# Side-chain changes in a minibinder against NADH dehydrogenase subunit E

The target is NADH dehydrogenase subunit E from Alphaproteobacteria.

Target sequence: MRVILSFVLSLGLGASGGVASASAGSLAQEADINQGLFYMAVADEIRKRCGDISPRVFTALAYMRALKDEAQSRGYTEDEIEAYISDKDEKRKIRGRSDDYIRSQGAMPNDEPSLCDLGRAEIAKQSPIGKFLKAK

Starting binder sequence: SEEEKKEKGKEIFEKYLEEQSAANPDDSVNLKAFEKMAAELKKALGGVKKFEKIFAEYEKAAKKAKDDDEKADALYDFLLKVLELLL

Co-folded model of the target and the binder:
Amino acid sequence: MRVILSFVLSLGLGASGGVASASAGSLAQEADINQGLFYMAVADEIRKRCGDISPRVFTALAYMRALKDEAQSRGYTEDEIEAYISDKDEKRKIRGRSDDYIRSQGAMPNDEPSLCDLGRAEIAKQSPIGKFLKAK
Amino acid sequence: SEEEKKEKGKEIFEKYLEEQSAANPDDSVNLKAFEKMAAELKKALGGVKKFEKIFAEYEKAAKKAKDDDEKADALYDFLLKVLELLL
Repeated sequence: MRVILSFVLSLGLGASGGVASASAGSLAQEADINQGLFYMAVADEIRKRCGDISPRVFTALAYMRALKDEAQSRGYTEDEIEAYISDKDEKRKIRGRSDDYIRSQGAMPNDEPSLCDLGRAEIAKQSPIGKFLKAK
Repeated sequence: SEEEKKEKGKEIFEKYLEEQSAANPDDSVNLKAFEKMAAELKKALGGVKKFEKIFAEYEKAAKKAKDDDEKADALYDFLLKVLELLL
């Protein structure tokens, strides 16, 4: 008596590449958004210390709004964004990065003469930092 | 409600940001427009606890300001903190 082996048709081609669930991102891992926050932090340090340099107010406000819009387009909620930018630990990390940049350029944090020199150099280069600043 | 106040504050912020950016491409500061913006934000956000603290800091800084440059600095700090609150 022959046993008929029914060959079950294998579901072929699945897809070992099934859709991976997107892991929830964190704003701390969004490199380009944090780069923008870093540029603003350096510019803010310069304008606060250097009396000869003023902020480009609407440029800075529009840029911050654009960073928020970008974070929202990536799926972050308004509450997540507000919590991140107001977080004291995250602000401290960005300030530390700002201080490191200032030192790498031969300036000293909280030192008006060297921050004025840095600010003028960034403006003259039209750097991402200098775009937030103008000479008085 | 606080949510309704924040939505009104966002509308005011966007209105002034758009109008003043277009009118001042060199980013010059019109203090009267900014003081009007601050007054409208106070009207919309009055009673919101975080806003009341931010506004009190602004009033103190503006009262100490010796010239228009220091007034503009106080307004800039105020607007950054309000933008932070409204995000």

All structures and binding effects here are predicted by computer, and none is measured.

## Round 1: E14K and D27N

How would you characterise the impact of the binder changes E14K and D27N on the bound state?

It is predicted to be strongly destabilised, so the starting design remains the baseline. Originally, E14 in helix 1 forms a salt bridge with target R65, while loop residue D27 hydrogen-bonds to the backbone of target V57, F58 and T59. Lysine may repel R65, and asparagine lacks the negative charge that suits backbone amides. Both explanations are tentative, because the variant cannot be placed reliably on the target.

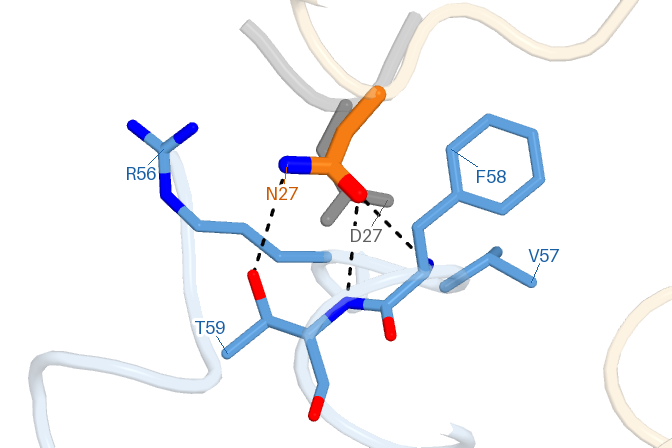
D27N beside target R56, V57, F58 and T59, with the old side chain gray, the new one orange and the target's residues blue. In every panel, a dashed line is a polar contact in that particular model; only those that persist from model to model count as bonds in the text.

## Round 2: F34W and E84V

Do F34W and E84V impair binding to the target?

No, predicted binding improves greatly, and both changes enter the baseline. In helix 4, position 84 gives up a salt bridge with target K91 but keeps touching I85, adds packing against M64 and E82, and bonds to K68 through its backbone. This partly nonpolar patch plausibly suits valine. In helix 2, W34 retains target F58 but loses V57. The round does not separate the two contributions.

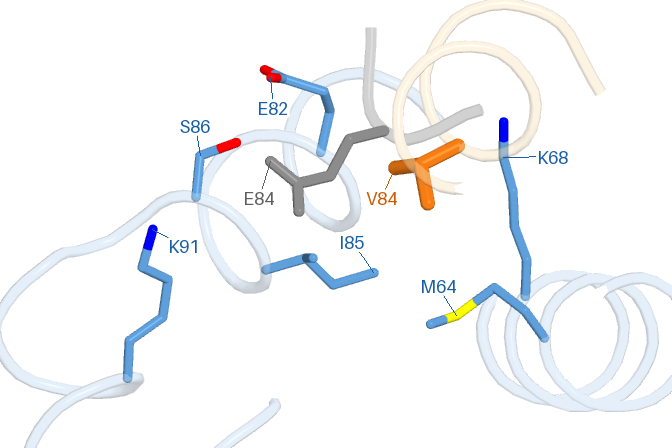
E84V among target M64, K68, E82, I85 and K91.

## Round 3: D73S and L80M

Is the pair D73S and L80M affinity-enhancing, affinity-reducing or affinity-neutral?

Affinity-enhancing, by prediction, and both helix 4 changes are carried forward. Where L80 rests on target L61, M80 also reaches M40, A60 and M64, suggesting that a longer, flexible chain fills this hydrophobic surface better. S73 replaces a salt bridge to target R47 with a hydrogen bond. Either change could contribute to the gain.

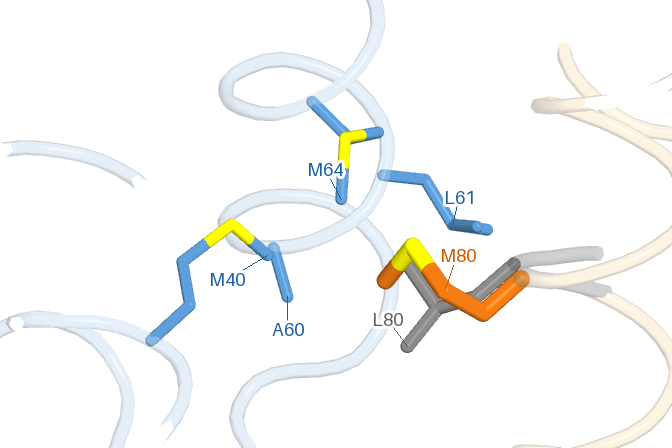
L80M with target M40, A60, L61 and M64.

## Round 4: E14L and D69G

Would ordering E14L with D69G give you a better binder than the baseline?

No, an equivalent one is expected, and the baseline stands. L14 only grazes target R65, and G69 in helix 4 has no lasting target contact, so the salt bridges to R65 and K136 disappear. They appear dispensable, as ion pairs often are when water competes for the charges.

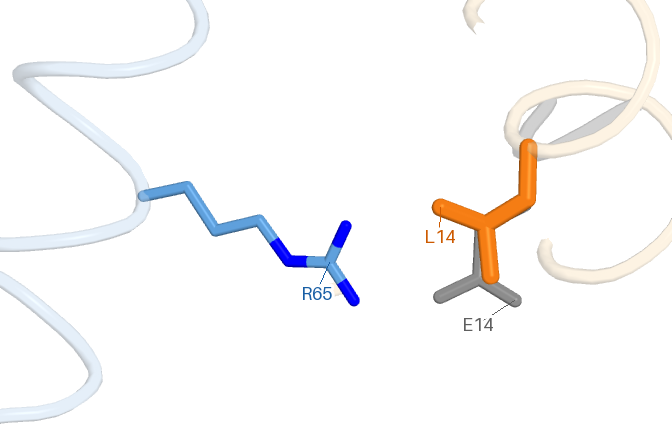
E14L next to target R65.

## Round 5: S73R and L86H

Is S73R with L86H an upgrade over the baseline for binding?

No, it is a large predicted downgrade. S73 hydrogen-bonds to target R47. R73 reaches the backbone of target R47 and I53, but brings positive charge close to R47 and K136, so repulsion is a plausible cost. Farther along helix 4, H86 merely brushes target E78, where leucine has no stable partner, and binder V84 loses target K68 and E82.

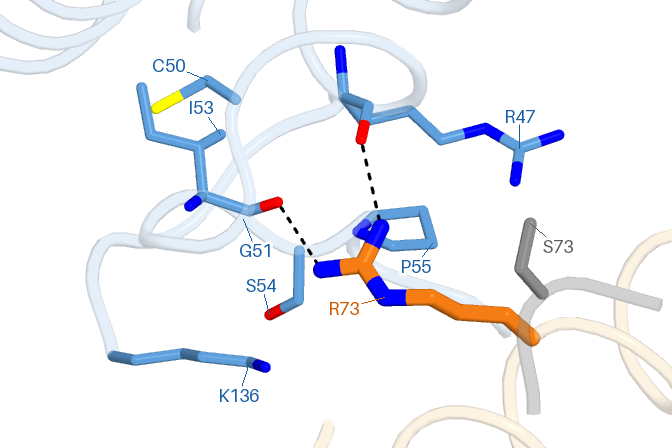
S73R near target R47, I53, P55 and K136.

## Round 6: Q20W and S21F

What do Q20W and S21F do to the bound state?

They markedly destabilise it in the model. Both helix 1 positions lie against target F58 before and after, so the larger rings find no new partner. Meanwhile, binder D26 and D27 lose backbone hydrogen bonds to target K134 and V57, respectively. The added bulk may push this loop out of position.

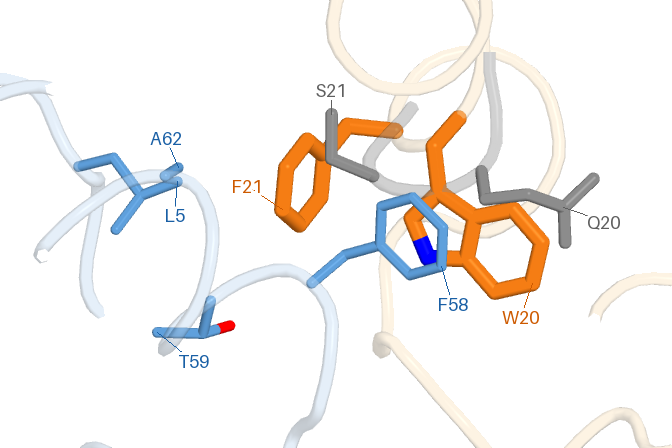
S21F and Q20W near target F58, T59 and A62, with the old binder laid onto the new pose.

## Round 7: D69E and L85H

Does the combination of D69E and L85H impair binding?

No, predicted binding is left intact, though neither change is adopted. E69 preserves the salt bridge that aspartate makes with target K136. In helix 4, L85 only skims target K68 and E82, whereas H85 lies against E82 and hydrogen-bonds to it. That bond may simply repay the cost of taking polar groups out of water.

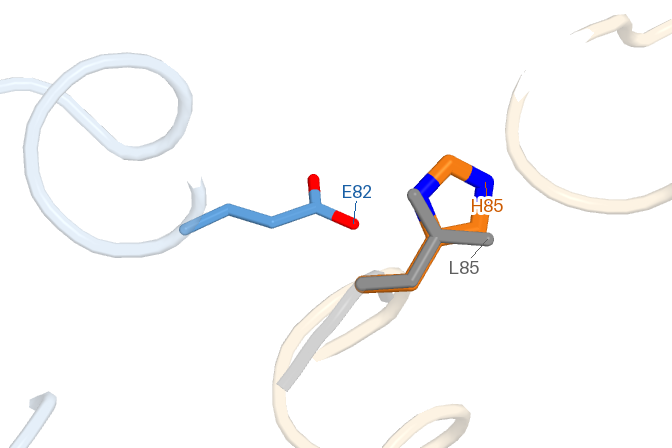
L85H beside target E82.

## Round 8: E7A and L83Q

How would you categorise E7A with L83Q: affinity-enhancing, affinity-reducing or affinity-neutral?

The computed effect is affinity-reducing. Position 7 in helix 1 makes no persistent target contact either way. In helix 4, L83 spans target L61, M64 and R65, while Q83 keeps only L61 and bonds to its backbone. Binder L79 also loses target L61, and binder M80 loses M40. The thinner packing probably outweighs the new hydrogen bond.

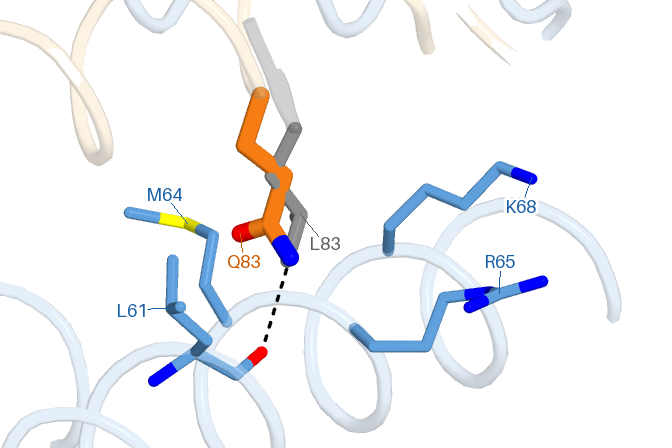
L83Q with target L61, M64, R65 and K68.

## Round 9: L17M and S21F

Would you get a better binder by ordering L17M with S21F?

No, a much worse one is predicted. In helix 1, position 17 shifts from target F58 to L61 and A62, and F21 extends beyond serine's contact with F58 to T59 and A62. Yet the binder's loop loses the same backbone bonds as in round 6. S21F is common to both rounds, which points to crowding at position 21 without proving it.

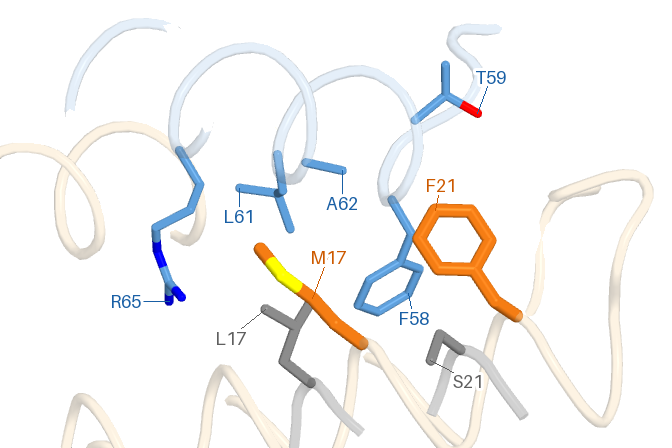
L17M and S21F against target F58, T59, L61 and A62.

## Round 10: W34L and K50Y

Are W34L and K50Y an upgrade on the baseline?

No, they are a downgrade in modelled binding. K50 in helix 3 lies against target E82 and pairs with its charge, while neutral Y50 finds no lasting partner. L34 keeps target F58 and adds V57, but binder L17 and S21 slip off F58. Either the lost ion pair or the rearrangement around F58 could be responsible.

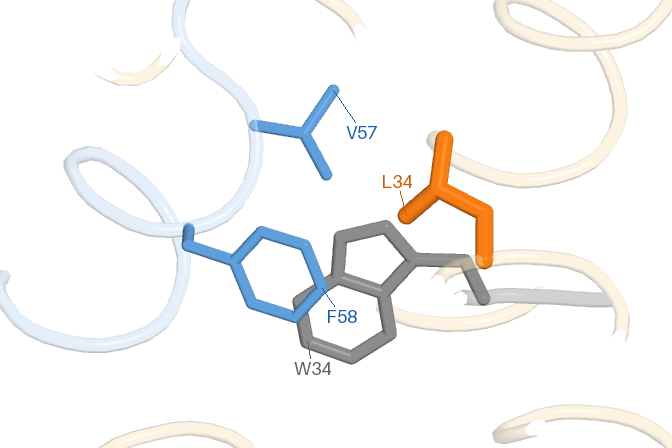
W34L by target V57 and F58, with the old binder laid onto the new pose.

## Round 11: L31A and S73D

How does the bound state respond to L31A and S73D?

It is predicted to be destabilised. D73 restores the salt bridge to target R47 in place of serine's hydrogen bond, and position 31 in helix 2 has no steady partner on the target in either form. These local contacts do not explain the result. The cause may be indirect, since binder W34 loses target F58 and binder V84 loses M64.

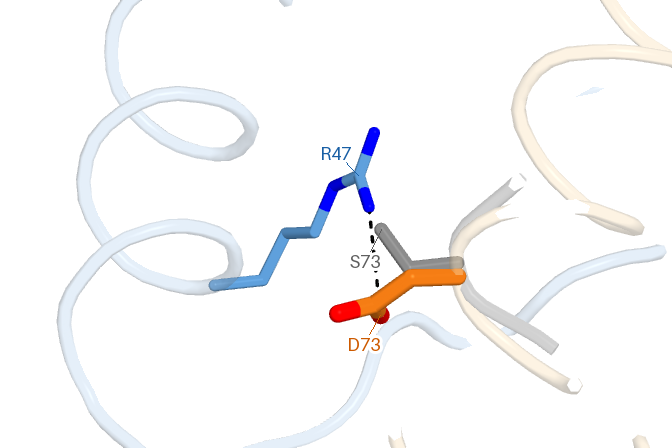
S73D next to target R47.

## Round 12: N24S and V29I

Is binding impaired by N24S and V29I?

No, it is computed to stay about the same, and the baseline is kept. Both positions sit in the binder's loop. S24 settles against target F58, which asparagine only grazes, and I29 meets target V57 as valine does. The hydrogen bond to target K134 passes from binder D26 to S28. The loop seems to accommodate these modest changes.

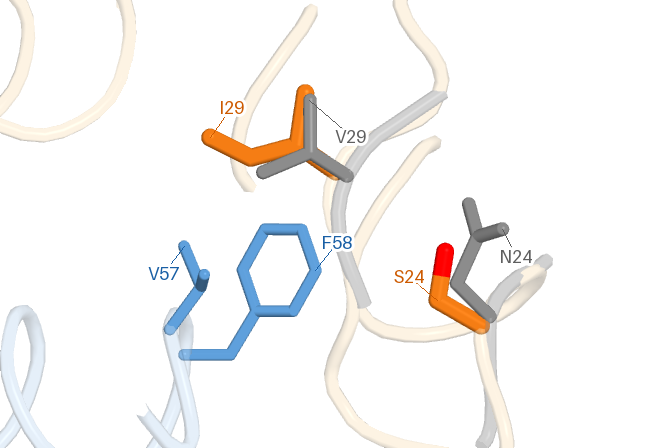
V29I and N24S beside target V57 and F58.

## Round 13: S21W and Y76A

Do S21W and Y76A enhance affinity, reduce it or leave it alone?

They sharply reduce predicted affinity. Y76 in helix 4 covers target R47, P55, V57 and A60, a surface that alanine can scarcely reach. W21 adds target T59 to the contact with F58, but the loop's backbone bonds to target K134 and V57 vanish again. A gap at 76 and crowding at 21 may both contribute.

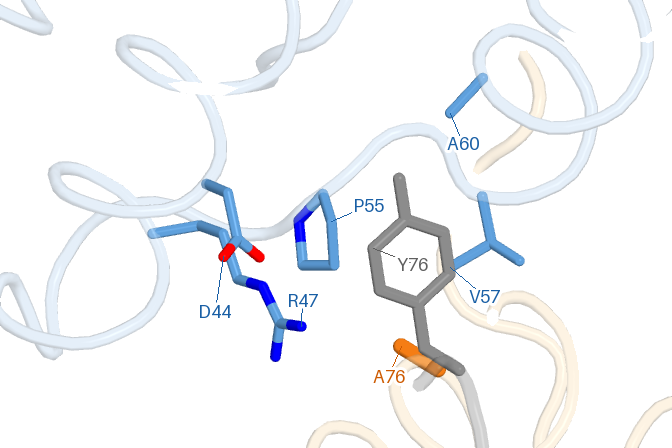
Y76A with target R47, P55, V57 and A60.

## Round 14: D77T and L83H

If you ordered D77T with L83H, would you have a better binder?

No, the prediction is for a far worse one. In helix 4, T77 removes a negative charge near target D44 but trades the salt bridge with R47 for a hydrogen bond. H83 keeps target L61 and M64 and bonds to the L61 backbone, yet loses R65, while binder L79 leaves L61. The resemblance to Q83 suggests disturbed packing, although D77T may share the blame.

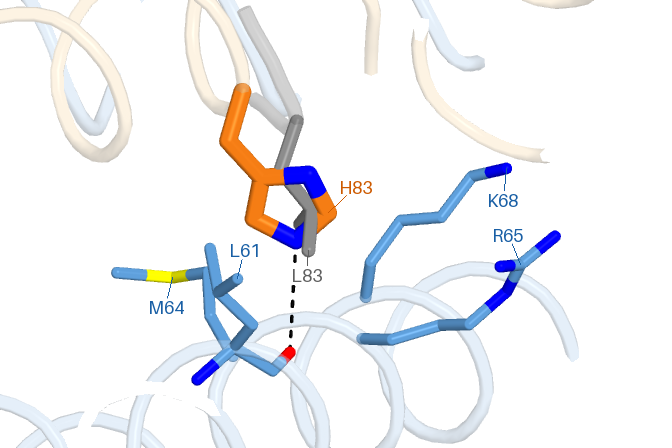
L83H among target L61, M64, R65 and K68.

## Round 15: L17Y and Y76W

Does L17Y with Y76W count as an upgrade for binding?

No, it is a steep downgrade in the model. W76 touches the same target residues as tyrosine, and Y17 adds target L61 to F58. The losses lie elsewhere: binder D27 gives up its backbone-to-backbone bond with target V57, and binder K50 and V84 lose packing against E82 and M64, respectively. The larger rings may prevent the binder from seating closely.

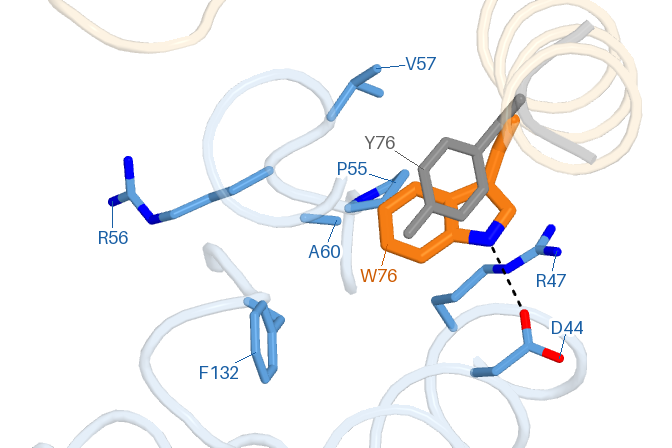
Y76W near target R47, P55, V57 and A60.

## Round 16: W34F and L75A

How would you describe the effect of W34F and L75A on the bound state?

The modelled bound state is stabilised, and both changes join the baseline, returning position 34 to its starting residue. F34 lacks tryptophan's contact with target F58, and position 75 in helix 4 has no persistent target contact before or after, so direct contacts do not explain the gain.

The binder may settle differently: its Y16 meets target F58 as S21 leaves, its S28 bonds to K134, and its L83 backbone bonds to K68. Because tryptophan can be dropped, E84V looks the likelier source of the gain in round 2.

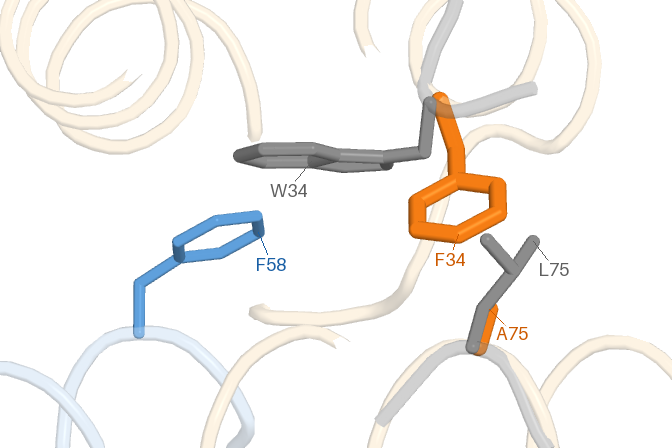
W34F and L75A with target F58.

## Round 17: D77E and L83E

Do D77E and L83E impair binding?

No, predicted binding holds about level, and the baseline stays. E77 keeps the salt bridge to target R47 without sitting close to D44. Unlike Q83 and H83, E83 preserves leucine's packing across target L61, M64 and R65, and it adds a salt bridge to R65. That pairing may offset the cost of placing a charge beside a nonpolar patch.

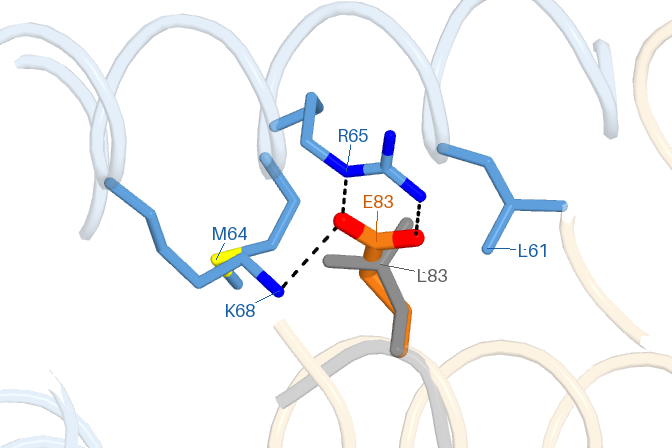
L83E beside target L61, M64, R65 and K68.

## Round 18: D27K and L87D

Which describes D27K with L87D: affinity-enhancing, affinity-reducing or affinity-neutral?

Affinity-reducing, according to the prediction. K27 only brushes target F58 and K134, abandoning aspartate's hydrogen bonds to V57, F58 and T59. Lysine's side chain cannot accept bonds from backbone amides, which probably explains much of the loss. At the binder's end, D87 replaces packing against target R65 with a salt bridge, and binder D26 pairs with target R56, but these apparently do not compensate.

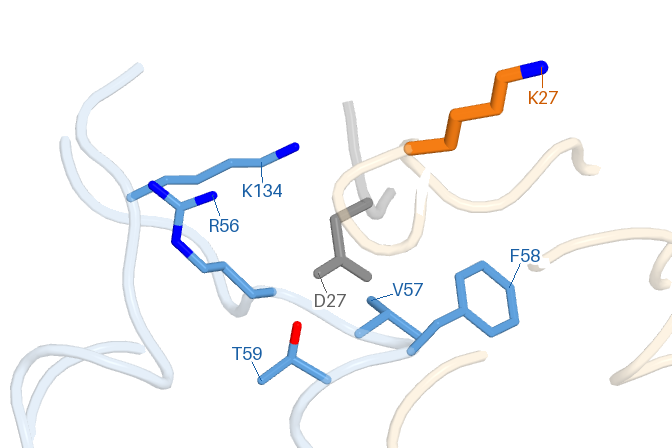
D27K near target R56, V57, F58, T59 and K134.

## Round 19: Y16W and E57A

Is Y16W with E57A an upgrade over the baseline?

No, it is a sideways move in predicted binding, and neither change is kept. In helix 1, W16 lies against target F58 as tyrosine does, so either ring seems to serve. Binder position 57, in helix 3, makes no sustained target contact in either form.

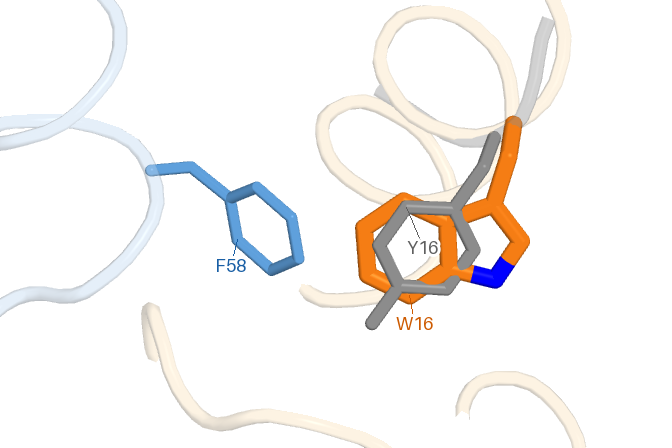
Y16W against target F58.

## What the predictions favor

The best design overall comes from round 16. It differs from the start by D73S, L75A, L80M and E84V, and is predicted to bind far better, with a confidently modelled interface.

Final binder sequence: SEEEKKEKGKEIFEKYLEEQSAANPDDSVNLKAFEKMAAELKKALGGVKKFEKIFAEYEKAAKKAKDDDEKASAAYDFLMKVLVLLL

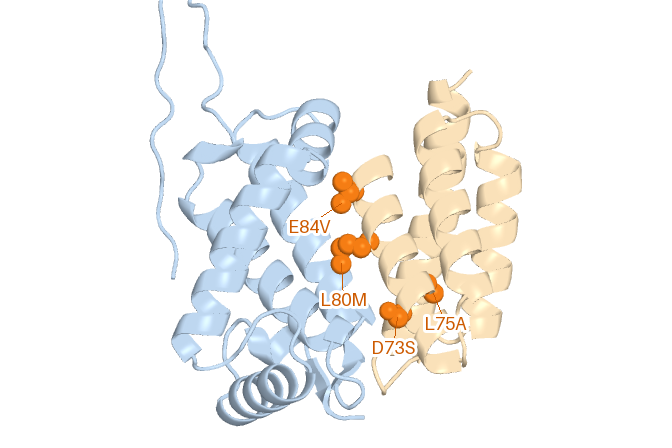
The whole final complex, with the target pale blue, the binder pale orange and the side chains that differ from the start as orange spheres.

Since the changes come in pairs, preferences at single positions are inferences. Along binder helix 4, the predictions favor well-fitted nonpolar packing: tyrosine at 76 against target P55, V57 and A60, leucine at 79 on L61, methionine at 80 across M40, L61 and M64, and valine at 84 against M64 and I85. Binder position 83 should span target L61, M64 and R65, as leucine and glutamate do.

In the binder's loop, they favor aspartate at 27, facing the backbone of target V57, F58 and T59. Nearby, target F58 is well served by an aromatic ring at binder position 16, leucine at 17 and glutamine at 20, with 21 kept small. Serine at 73 and an acid at 77 suit target R47, and lysine at 50 suits target E82, while the salt bridges from binder positions 14 and 69 appear optional.

The predictions disfavor designs with a bulky ring at 21, asparagine or lysine at 27, arginine at 73, alanine or tryptophan at 76, or glutamine or histidine at 83. Above all, they favor filling the target's hydrophobic surface while leaving the loop's hydrogen bonds in place.